# Mutational analysis of an antibody Fv designed against a bacterial multi-ubiquitin domain protein

The target is a bacterial multi-ubiquitin domain-containing protein, possibly a single domain of it, with the sequence: MAKDIITYFVDGEEQTTEEHKLTVAQILENAGFTPATDYILTRQNGHHDFTDYNQEVPLRNGEKFTTRFIGVTPTSWVK

The binder is an antibody Fv, whose heavy (HC) and light (LC) variable domains begin as: VH: QVQLQQPGAELVKPGASVKLSCKASGYITRGSVIHWVKQRPGHGLEWIGEINLFFGITNYNEKIQKKATLTADKSSSTAFMQLSSLTSEDSAVYYCARDLSTYYLDVWGAGTTVTVSS VL: DILLTQSPAILSVSPGERVSFSCRASQSVSIFLHWYQQRTNGSPRLLIKYTDELASGIPSRFSGSGSGTDFTLSINSVESEDIANYYCQQSYDLLWTFGSGTKLEIK

A model of the two together, with the target as the first chain:
């Protein structure tokens, strides 16, 4: 059975899925942000920060997300 | 167990303004959104808009005449809706309802009945 | 905006009967169609989210089905406490809209 392909964006980068909902962790990790717990996912519509990584997030076609790093960055690679 | 507390009634004169409150019991999160919904007798439910309680970011129904201004006080977990330039068409029950960024309304307040009367 | 048309306006059934409520959208809302119950003098209560998922605390006699533009709420054995108005609501568009409602009456 063919399902609609849903396109969404994380930090401007196109993502696709056949699922109508993904967890916060799945959205982050599918976009390459690992471990997910080092990041905050924000949905741009209404500026909704997600704090529960197991929460299912609805995906409307064209949904836009941004990320913010909250982990520990090794300083040896900065400049 | 989350509840949204709204005052029961407001009686106001035409042309005046009223500020309605919606106090969320319990902890708010960064994804806690309060929506406002109007219900007139003999009319259905009409979405007015939403506000993120933590960040204060709003979205309004662009297809209706703007009557409402939404604000929030995150320290008291309270959303506010100010209705301005009231007419008899603004007499209605106004509900607040919670959206945990899931795009559905899981908890509703009991509603505030606004009566605009000379 | 996305118009939600509910039919019929009034359903009148006997206790124990199966009843179905129709909601049709003017354009696809994907799965983002939700159902609310509002008893007389009460506030709305979430029954069904995302087309077919029961909300917390809702009896299993309630179910939802459909997709895209054609959605159904069903009660498989109506009880007297189910006397209420029932509303569908879409959240697919930025502008959220509600259906006009269907009133359930029990004979």
């Amino acid at each position: 059975m063919a399902k609609d392909i849903i396109t969404y964006f994380v930090d401007g980068e196109e993502q696709t899925t056949e699922e109508h909902k993904l967890t916060v962790a799945q959205i982050l990790e599918n976009a390459g942000f690992t471990p997910a717990t080092d990041y905050i996912l924000t949905r741009q519509n209404g500026h909704h920060d997600f704090t529960d990584y197991n929460q299912e997030v609805p995906l409307r076609n064209g949904e836009k997300f941004t990320t913010r790093f909250i982990g520990v960055t090794p300083t040896s690679w900065v400049k | 167990q989350v509840q949204l507390q709204q005052p029961g009634a407001e009686l106001v004169k035409p042309g005046a303004s009223v500020k309605l409150s919606c106090k969320a019991s319990g902890y708010i999160t960064r994804g806690s959104v309060i929506h406002w919904v109007k219900q007139r007798p003999g009319h259905g439910l009409e979405w007015i808009g939403e506000i993120n309680l933590f960040f204060g970011i709003t979205n309004y129904n662009e297809k209706i005449q703007k009557k409402a201004t939404l604000t929030a006080d995150k320290s008291s977990s309270t959303a506010f809706m100010q209705l301005s330039s009231l007419t008899s068409e603004d007499s209605a029950v106004y509900y607040c309802a919670r959206d945990l960024s899931t795009y559905y309304l899981d908890v509703w307040g009991a509603g505030t009945t606004v009566t605009v009367s000379s | 905006d996305i118009l939600l048309t509910q039919s019929p306006a009034i359903l009148s059934v006997s206790p124990g009967e199966r009843v179905s409520f129709s909601c049709r959208a003017s354009q696809s809302v994907s799965i983002f169609l939700h159902w609310y119950q509002q008893r007389t003098n009460g506030s709305p209560r979430l029954l069904i989210k995302y087309t077919d998922e029961l909300a917390s605390g809702i009896p299993s006699r309630f179910s939802g089905s459909g997709s895209g533009t054609d959605f159904t709420l069903s009660i498989n054995s109506v009880e007297s406490e189910d006397i209420a108005n029932y509303y569908c609501q879409q959240s697919y568009d930025l502008l959220w809209t509600f259906g006009s409602g269907t009133k359930l009456e029990i004979k």

The site comprises a loop from Asn45 to Thr51, the loop residues His20, Gln55, Leu59, Arg60 and Glu63, and the strand residues Lys21, Arg43, Glu56 and Pro58. Binder residues are marked HC or LC throughout, and unmarked residues belong to the target. Numbering is sequential along each chain and follows no antibody scheme. All structures and effects described here are computed predictions, plausible but untested by experiment.

1. LC Y92D replaces a CDR-L3 tyrosine that lies against Arg60 and forms a backbone hydrogen bond with it. The mutation is predicted to strengthen binding, and the mutant becomes the running best. The aspartate makes only marginal contact with Arg60, so the benefit may come from longer-range charge attraction.

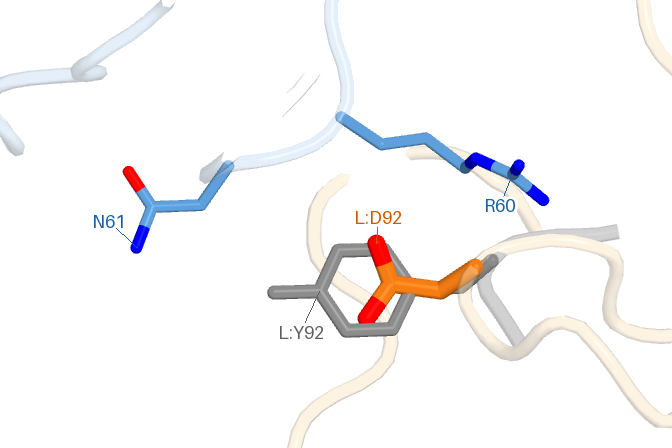
LC Y92D, with the old side chain in gray, the new one in orange, and target Arg60 and Asn61 in blue. Throughout, dashed lines are the polar contacts of just the one model drawn; the text counts only contacts that most of the models share.

2. HC V33T puts a hydroxyl on a CDR-H1 side chain that rests against His48. Predicted binding is essentially unchanged, and the mutation is not kept. The threonine retains the packing, and both it and the HC Gly31 backbone hydrogen-bond to His48. These bonds may only repay the cost of removing water from polar groups.

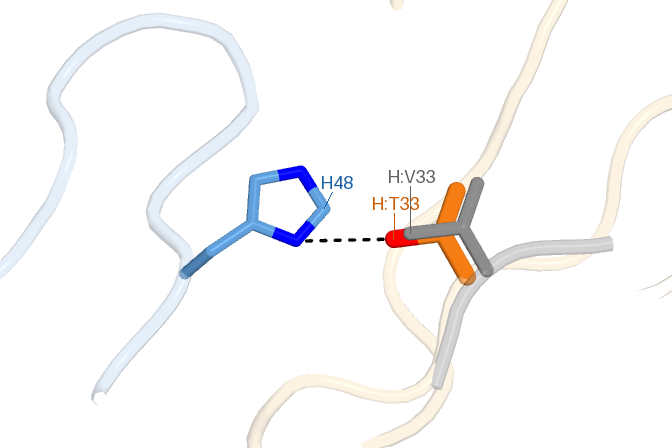
HC V33T beside target His48.

3. HC R30N/Y103W with LC Y50I alters three loops. HC Arg30 forms a salt bridge with Asp49, and LC Tyr50 contacts Lys21 and Pro58. HC Tyr103 packs against Arg43, Pro58, Arg60 and Glu63, hydrogen-bonding to all but the proline. The combination is predicted to be severely damaging and is discarded. No reliable complex emerges, and the loss cannot be assigned to any one mutation.

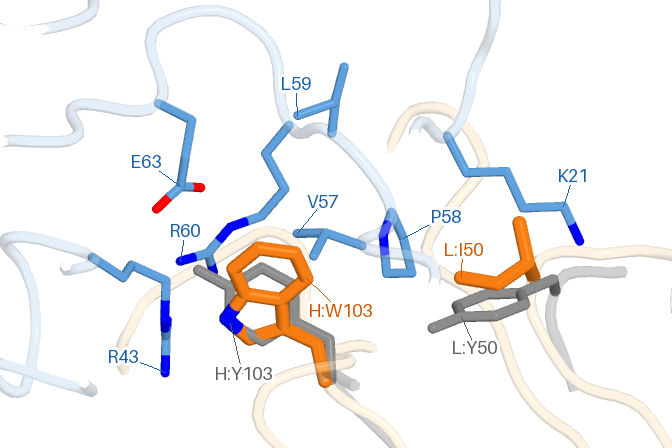
HC Y103W and LC Y50I near target Lys21, Arg43, Pro58, Arg60 and Glu63.

4. LC F32Y adds a hydroxyl to the CDR-L1 ring that covers Pro58, Leu59 and Arg60. Predicted binding is greatly reduced, so the phenylalanine stays. The mutant cannot be placed with confidence; perhaps the hydroxyl finds neither room nor a partner against this stretch of the target.

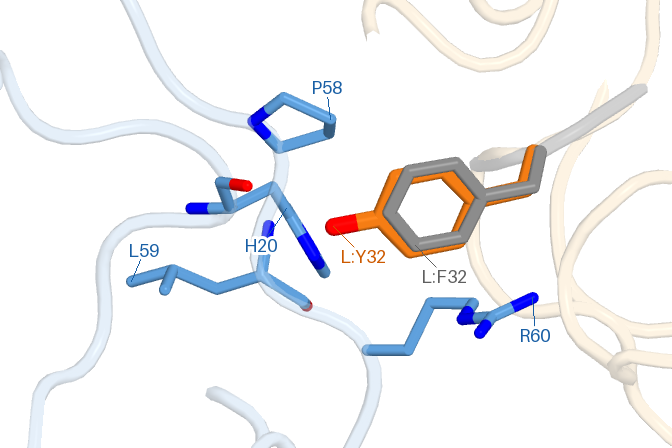
LC F32Y, superimposed on the earlier design's pose, with target His20, Pro58, Leu59 and Arg60.

5. HC Y103D substitutes a short acid for the CDR-H3 tyrosine lying among Arg43, Pro58, Arg60 and Glu63. It is predicted to weaken binding greatly and is rejected. The aspartate forms salt bridges with both arginines and still touches Pro58, but loses Glu63. The HC Ser101 backbone bond to Arg43 also disappears, and LC Glu53 sits near the like-charged Glu56. Charge pairing apparently cannot replace the ring's packing and reach.

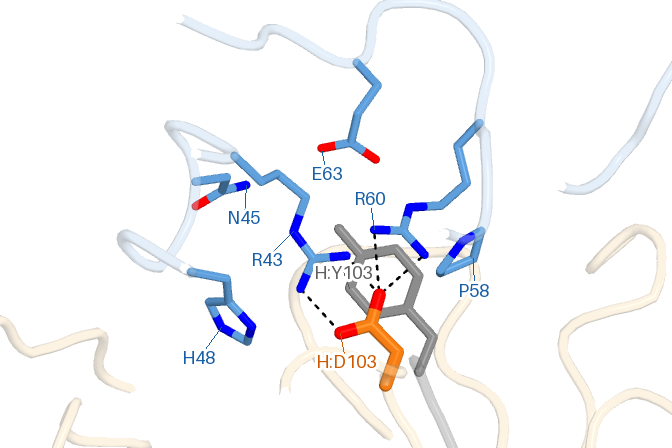
HC Y103D among target Arg43, Pro58, Arg60 and Glu63.

6. HC N52L with LC S30D/E53W changes several polar contacts: HC Asn52 hydrogen-bonds to the backbone of Gly46 and His47, LC Ser30 bonds to His20, and LC Glu53 pairs with Lys21. Predicted binding is sharply reduced, and the running best stands. No dependable pose is available to explain this, although leucine cannot make the asparagine's side-chain bonds, nor tryptophan a salt bridge.

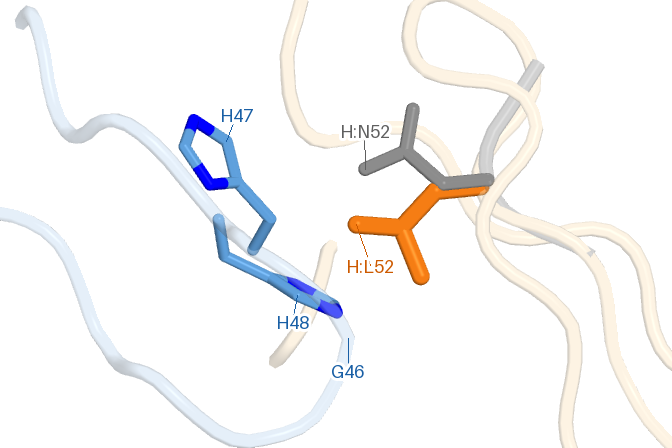
HC N52L, superimposed on the earlier design's pose, with target Gly46, His47 and His48.

7. HC R30H/Y103D replaces the arginine paired with Asp49 and the tyrosine bonded to Arg43, Arg60 and Glu63. The pair is predicted to be damaging and is dropped. HC His30 touches Asp49 without a salt bridge, while HC Asp103 again pairs with the arginines and loses Glu63. The penalty is smaller than for HC Y103D alone, suggesting that HC Arg30 is dispensable.

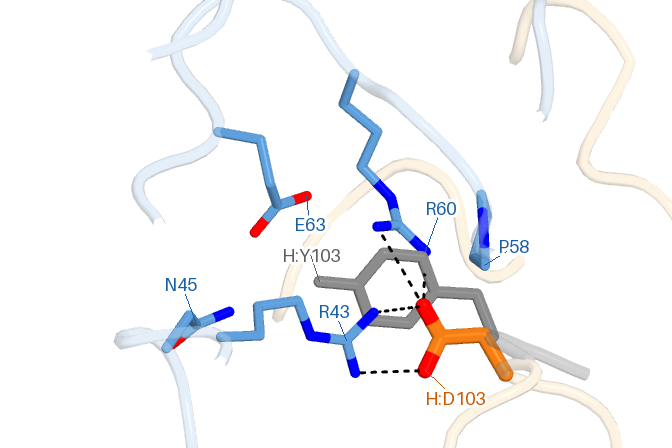
HC Y103D with target Arg43, Asn45, Pro58, Arg60 and Glu63.

8. LC I31F enlarges a CDR-L1 residue that leans on His20. The mutation is predicted to be tolerated, with no clear gain, and is not adopted. The ring reaches Lys21 as well as His20, but the added surface seems to count for little in this background.

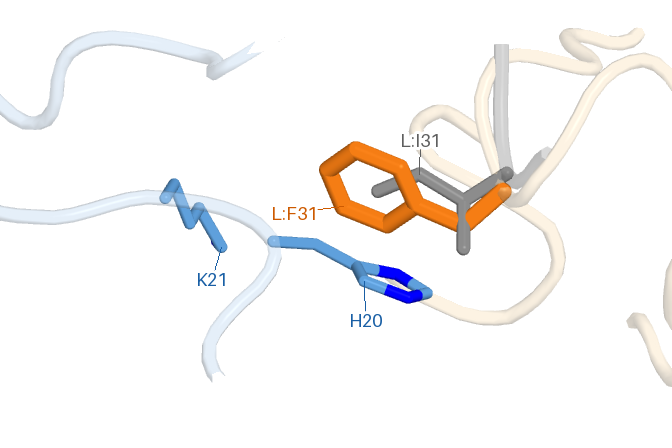
LC I31F beside target His20 and Lys21.

9. HC I57L/Y103F with LC Y50A reshapes the isoleucine over Gly46 and His47, removes the hydroxyl facing Arg43, Arg60 and Glu63, and deletes the ring on Lys21 and Pro58. Together these are predicted to weaken binding severely, and none is kept. The binding mode becomes uncertain; lost hydrogen bonds and lost packing are both plausible causes.

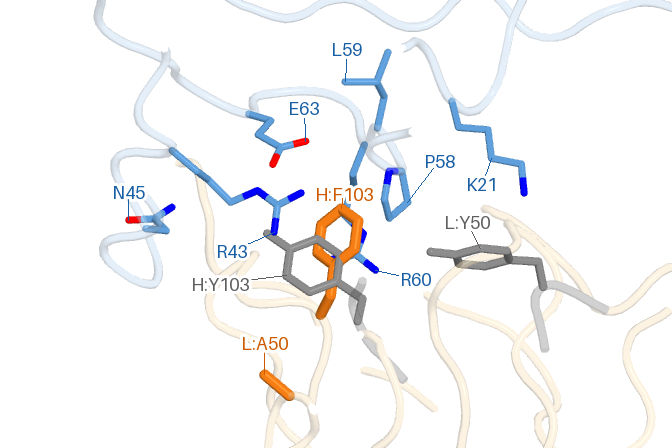
HC Y103F and LC Y50A near target Lys21, Arg43, Pro58, Arg60 and Glu63.

10. LC S91R places a long cation where serine makes a backbone hydrogen bond with Arg60. Predicted binding is reduced, and the serine remains. The new arginine merely grazes Asn45 and Arg60. LC Asp92 gains a salt bridge with Arg60, but the bonds from HC Asn59 to Asn45 and from HC Tyr103 to Arg43 are lost, suggesting that the added bulk or charge unsettles its neighbours.

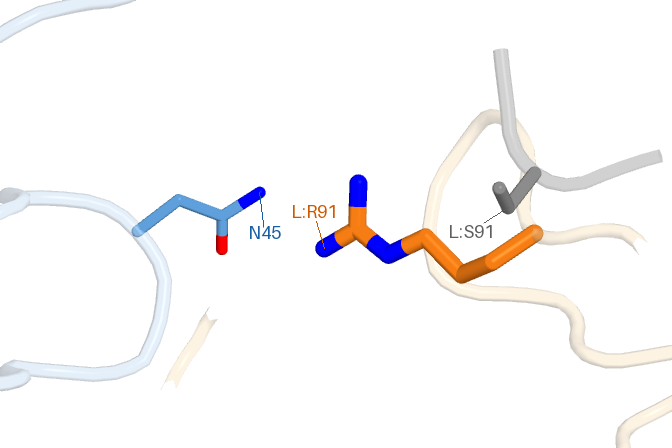
LC S91R near target Asn45.

11. HC S101N/Y103W enlarges two CDR-H3 residues. The serine contacts His48 and Phe50, hydrogen-bonding to His48 and, through the backbone, to Arg43; the tyrosine bonds to Arg43, Arg60 and Glu63. The mutant is predicted to be highly damaging and is set aside. HC Asn101 keeps similar partners, whereas HC Trp103 packs without hydrogen bonds, and LC Phe32 and LC Asp93 lose contacts with Arg60. Aromatic bulk alone may be insufficient here, though either mutation could contribute.

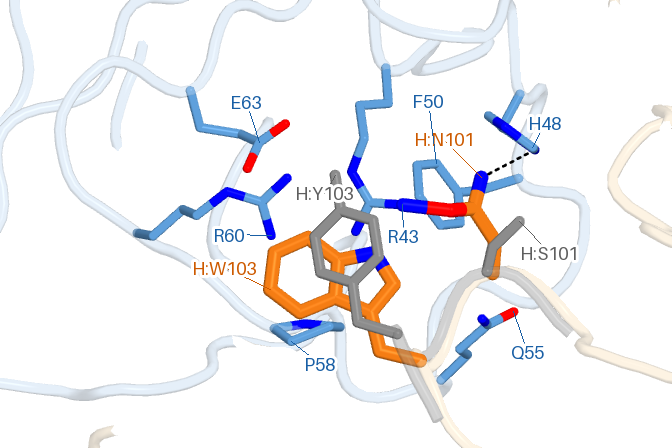
HC S101N/Y103W among target Arg43, His48, Phe50, Pro58, Arg60 and Glu63.

12. HC T102Y introduces a ring at a CDR-H3 position that only brushes Pro58. It is predicted to weaken binding greatly and is not retained. No trustworthy complex results, possibly because tyrosine does not fit without displacing the loop.

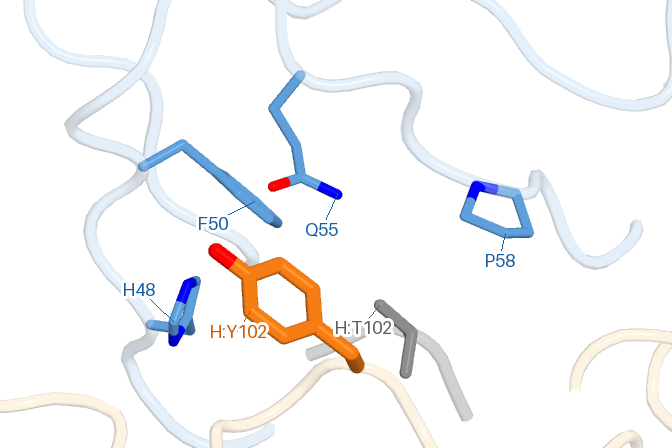
HC T102Y with target His48, Phe50, Gln55 and Pro58.

13. HC R30I/F55H replaces the arginine salt-bridged to Asp49 and the CDR-H2 phenylalanine lying on His47 and Asp49. Predicted binding is improved, and both mutations join LC Y92D in the running best. HC Ile30 lightly touches Asp49 and Thr51, while HC His55 stays against His47 and hydrogen-bonds to Asp49. That bond may compensate for the salt bridge, which is often worth little when exposed to water.

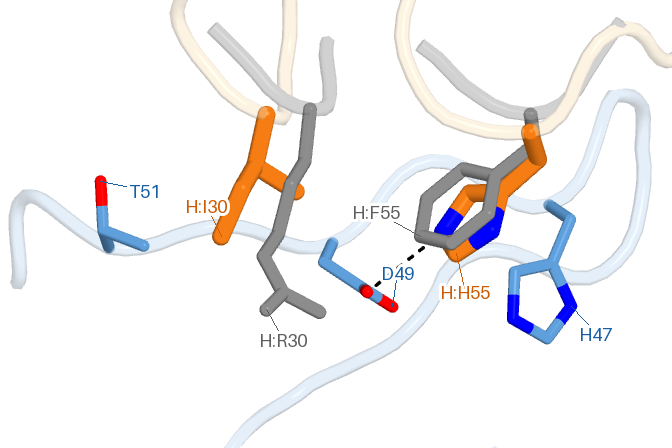
HC R30I/F55H beside target His47, Asp49 and Thr51.

14. HC S101R with LC F32W enlarges both the serine next to Arg43, His48 and Phe50 and the ring over Pro58, Leu59 and Arg60. The pair is predicted to be severely damaging and is discarded. The Fv has no well-defined placement. Crowding at either position, or repulsion from Arg43, could be responsible.

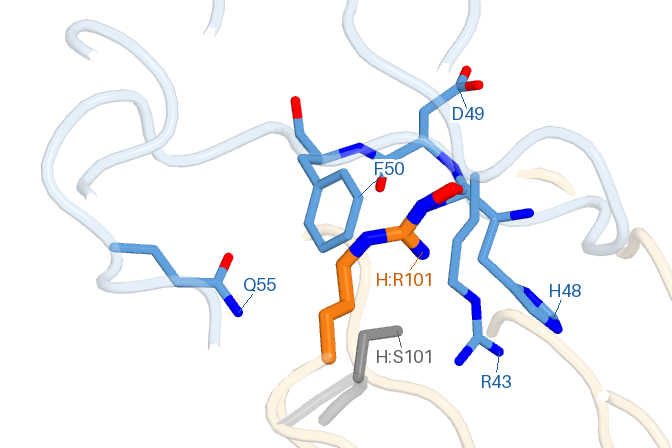
HC S101R with target Arg43, His48, Asp49, Phe50 and Gln55.

15. HC I57M with LC S91V changes the isoleucine covering Gly46 and His47 and the serine with a backbone bond to Arg60. Predicted binding is about the same, so the running best stands. Both new residues preserve those contacts, probably because methionine offers similar nonpolar surface and a compact valine leaves the backbone in place.

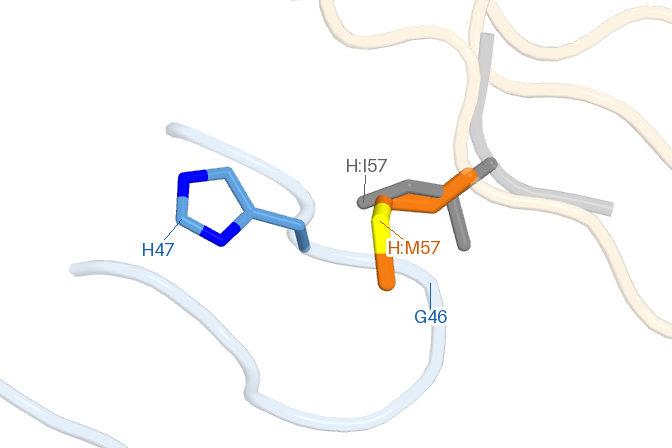
HC I57M against target Gly46 and His47.

16. HC H55F with LC D92Y restores two starting residues, replacing the histidine on His47 and Asp49 and the aspartate near Arg60. Predicted binding is greatly reduced, and the reversions are rejected. HC Phe55 packs without bonding to Asp49, LC Tyr92 regains its Arg60 contacts, and LC Ser30 loses its bond to His20. HC R30I, the only mutation left, thus seems insufficient alone, perhaps because Asp49 now lacks a polar partner.

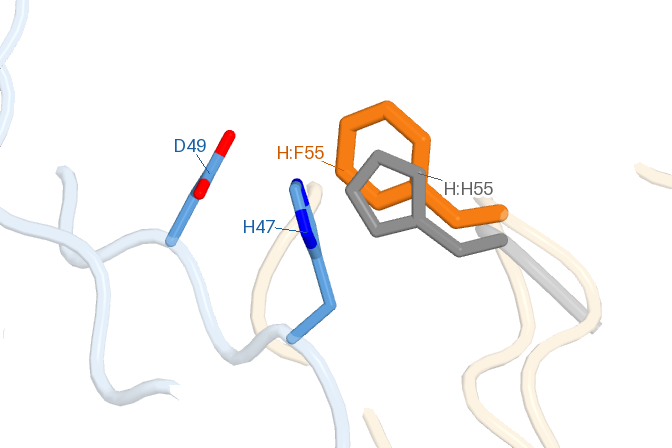
HC H55F beside target His47 and Asp49.

17. HC S101G with LC I31F/F32L removes the side chain against His48 and Phe50, enlarges the residue on His20, and trims the one over Pro58, Leu59 and Arg60. The combination is predicted to be advantageous and becomes the running best. HC Gly101 keeps the backbone bond to Arg43, and HC Leu100 gains one to His48. LC Phe31 spans His20, Lys21 and Pro58, LC Leu32 contacts Arg60, and LC Ser30 loses its His20 bond. Since LC I31F alone is neutral in an earlier background, the gain probably involves one or both smaller residues, which may let the loops settle closer.

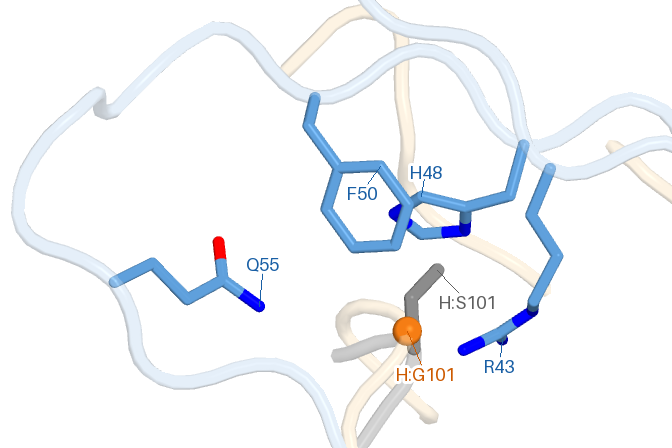
HC S101G with target Arg43, His48, Phe50 and Gln55.

18. LC L94I moves the branch point of a side chain at the fringe of Asn45 and Arg60. It is predicted to be tolerated without benefit and is not kept. The isoleucine scarcely reaches Arg60, while HC Val33 gains contact with His48. The position appears peripheral.

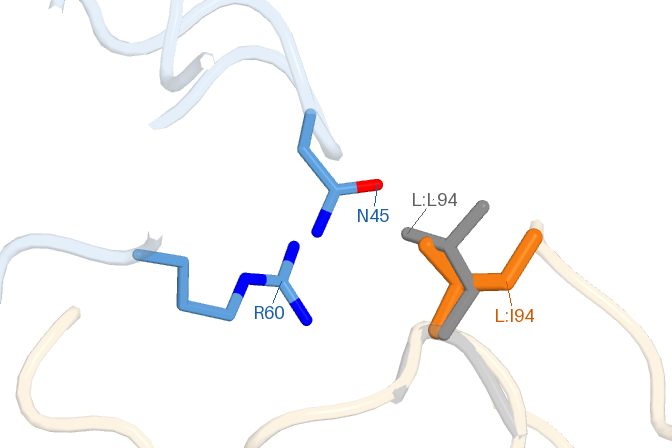
LC L94I near target Asn45 and Arg60.

The best design overall is mutant 17, which carries HC R30I/F55H/S101G and LC I31F/F32L/Y92D. Its interface is modelled with confidence, and its predicted binding is greatly improved over the start.

Its sequence is: VH: QVQLQQPGAELVKPGASVKLSCKASGYITIGSVIHWVKQRPGHGLEWIGEINLFHGITNYNEKIQKKATLTADKSSSTAFMQLSSLTSEDSAVYYCARDLGTYYLDVWGAGTTVTVSS VL: DILLTQSPAILSVSPGERVSFSCRASQSVSFLLHWYQQRTNGSPRLLIKYTDELASGIPSRFSGSGSGTDFTLSINSVESEDIANYYCQQSDDLLWTFGSGTKLEIK

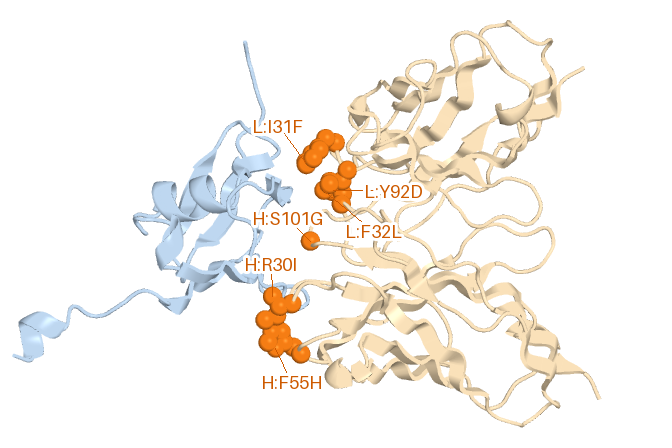
The whole final complex, with the target in pale blue, the binder in pale orange, and side chains that differ from the start as orange spheres.

Against this target, the predictions favor a tyrosine at HC 103, packed among Arg43, Pro58, Arg60 and Glu63 and hydrogen-bonded to the charged residues and Asn45. Every mutant replacing it fares worse, although only aspartate is tested alone. Its neighbours are best kept small, with glycine at HC 101 and threonine at HC 102, while the CDR-H3 backbone engages Arg43, His48 and Gln55.

Along the Asn45 to Thr51 loop, the favored arrangement combines hydrogen bonds from HC Asn52, HC His55 and HC Asn59 with nonpolar packing from HC Ile30 and isoleucine or methionine at HC 57. Across the site, LC Phe31 and LC Tyr50 cover Lys21 and Pro58, and LC Glu53 pairs with Lys21 despite the nearby Glu56. Around Arg60, the predictions favor leucine at LC 32, a compact residue at LC 91 and aspartate at LC 92. They disfavor tyrosine at HC 102 or LC 32, arginine at LC 91, and trading the central tyrosine's packing for salt bridges.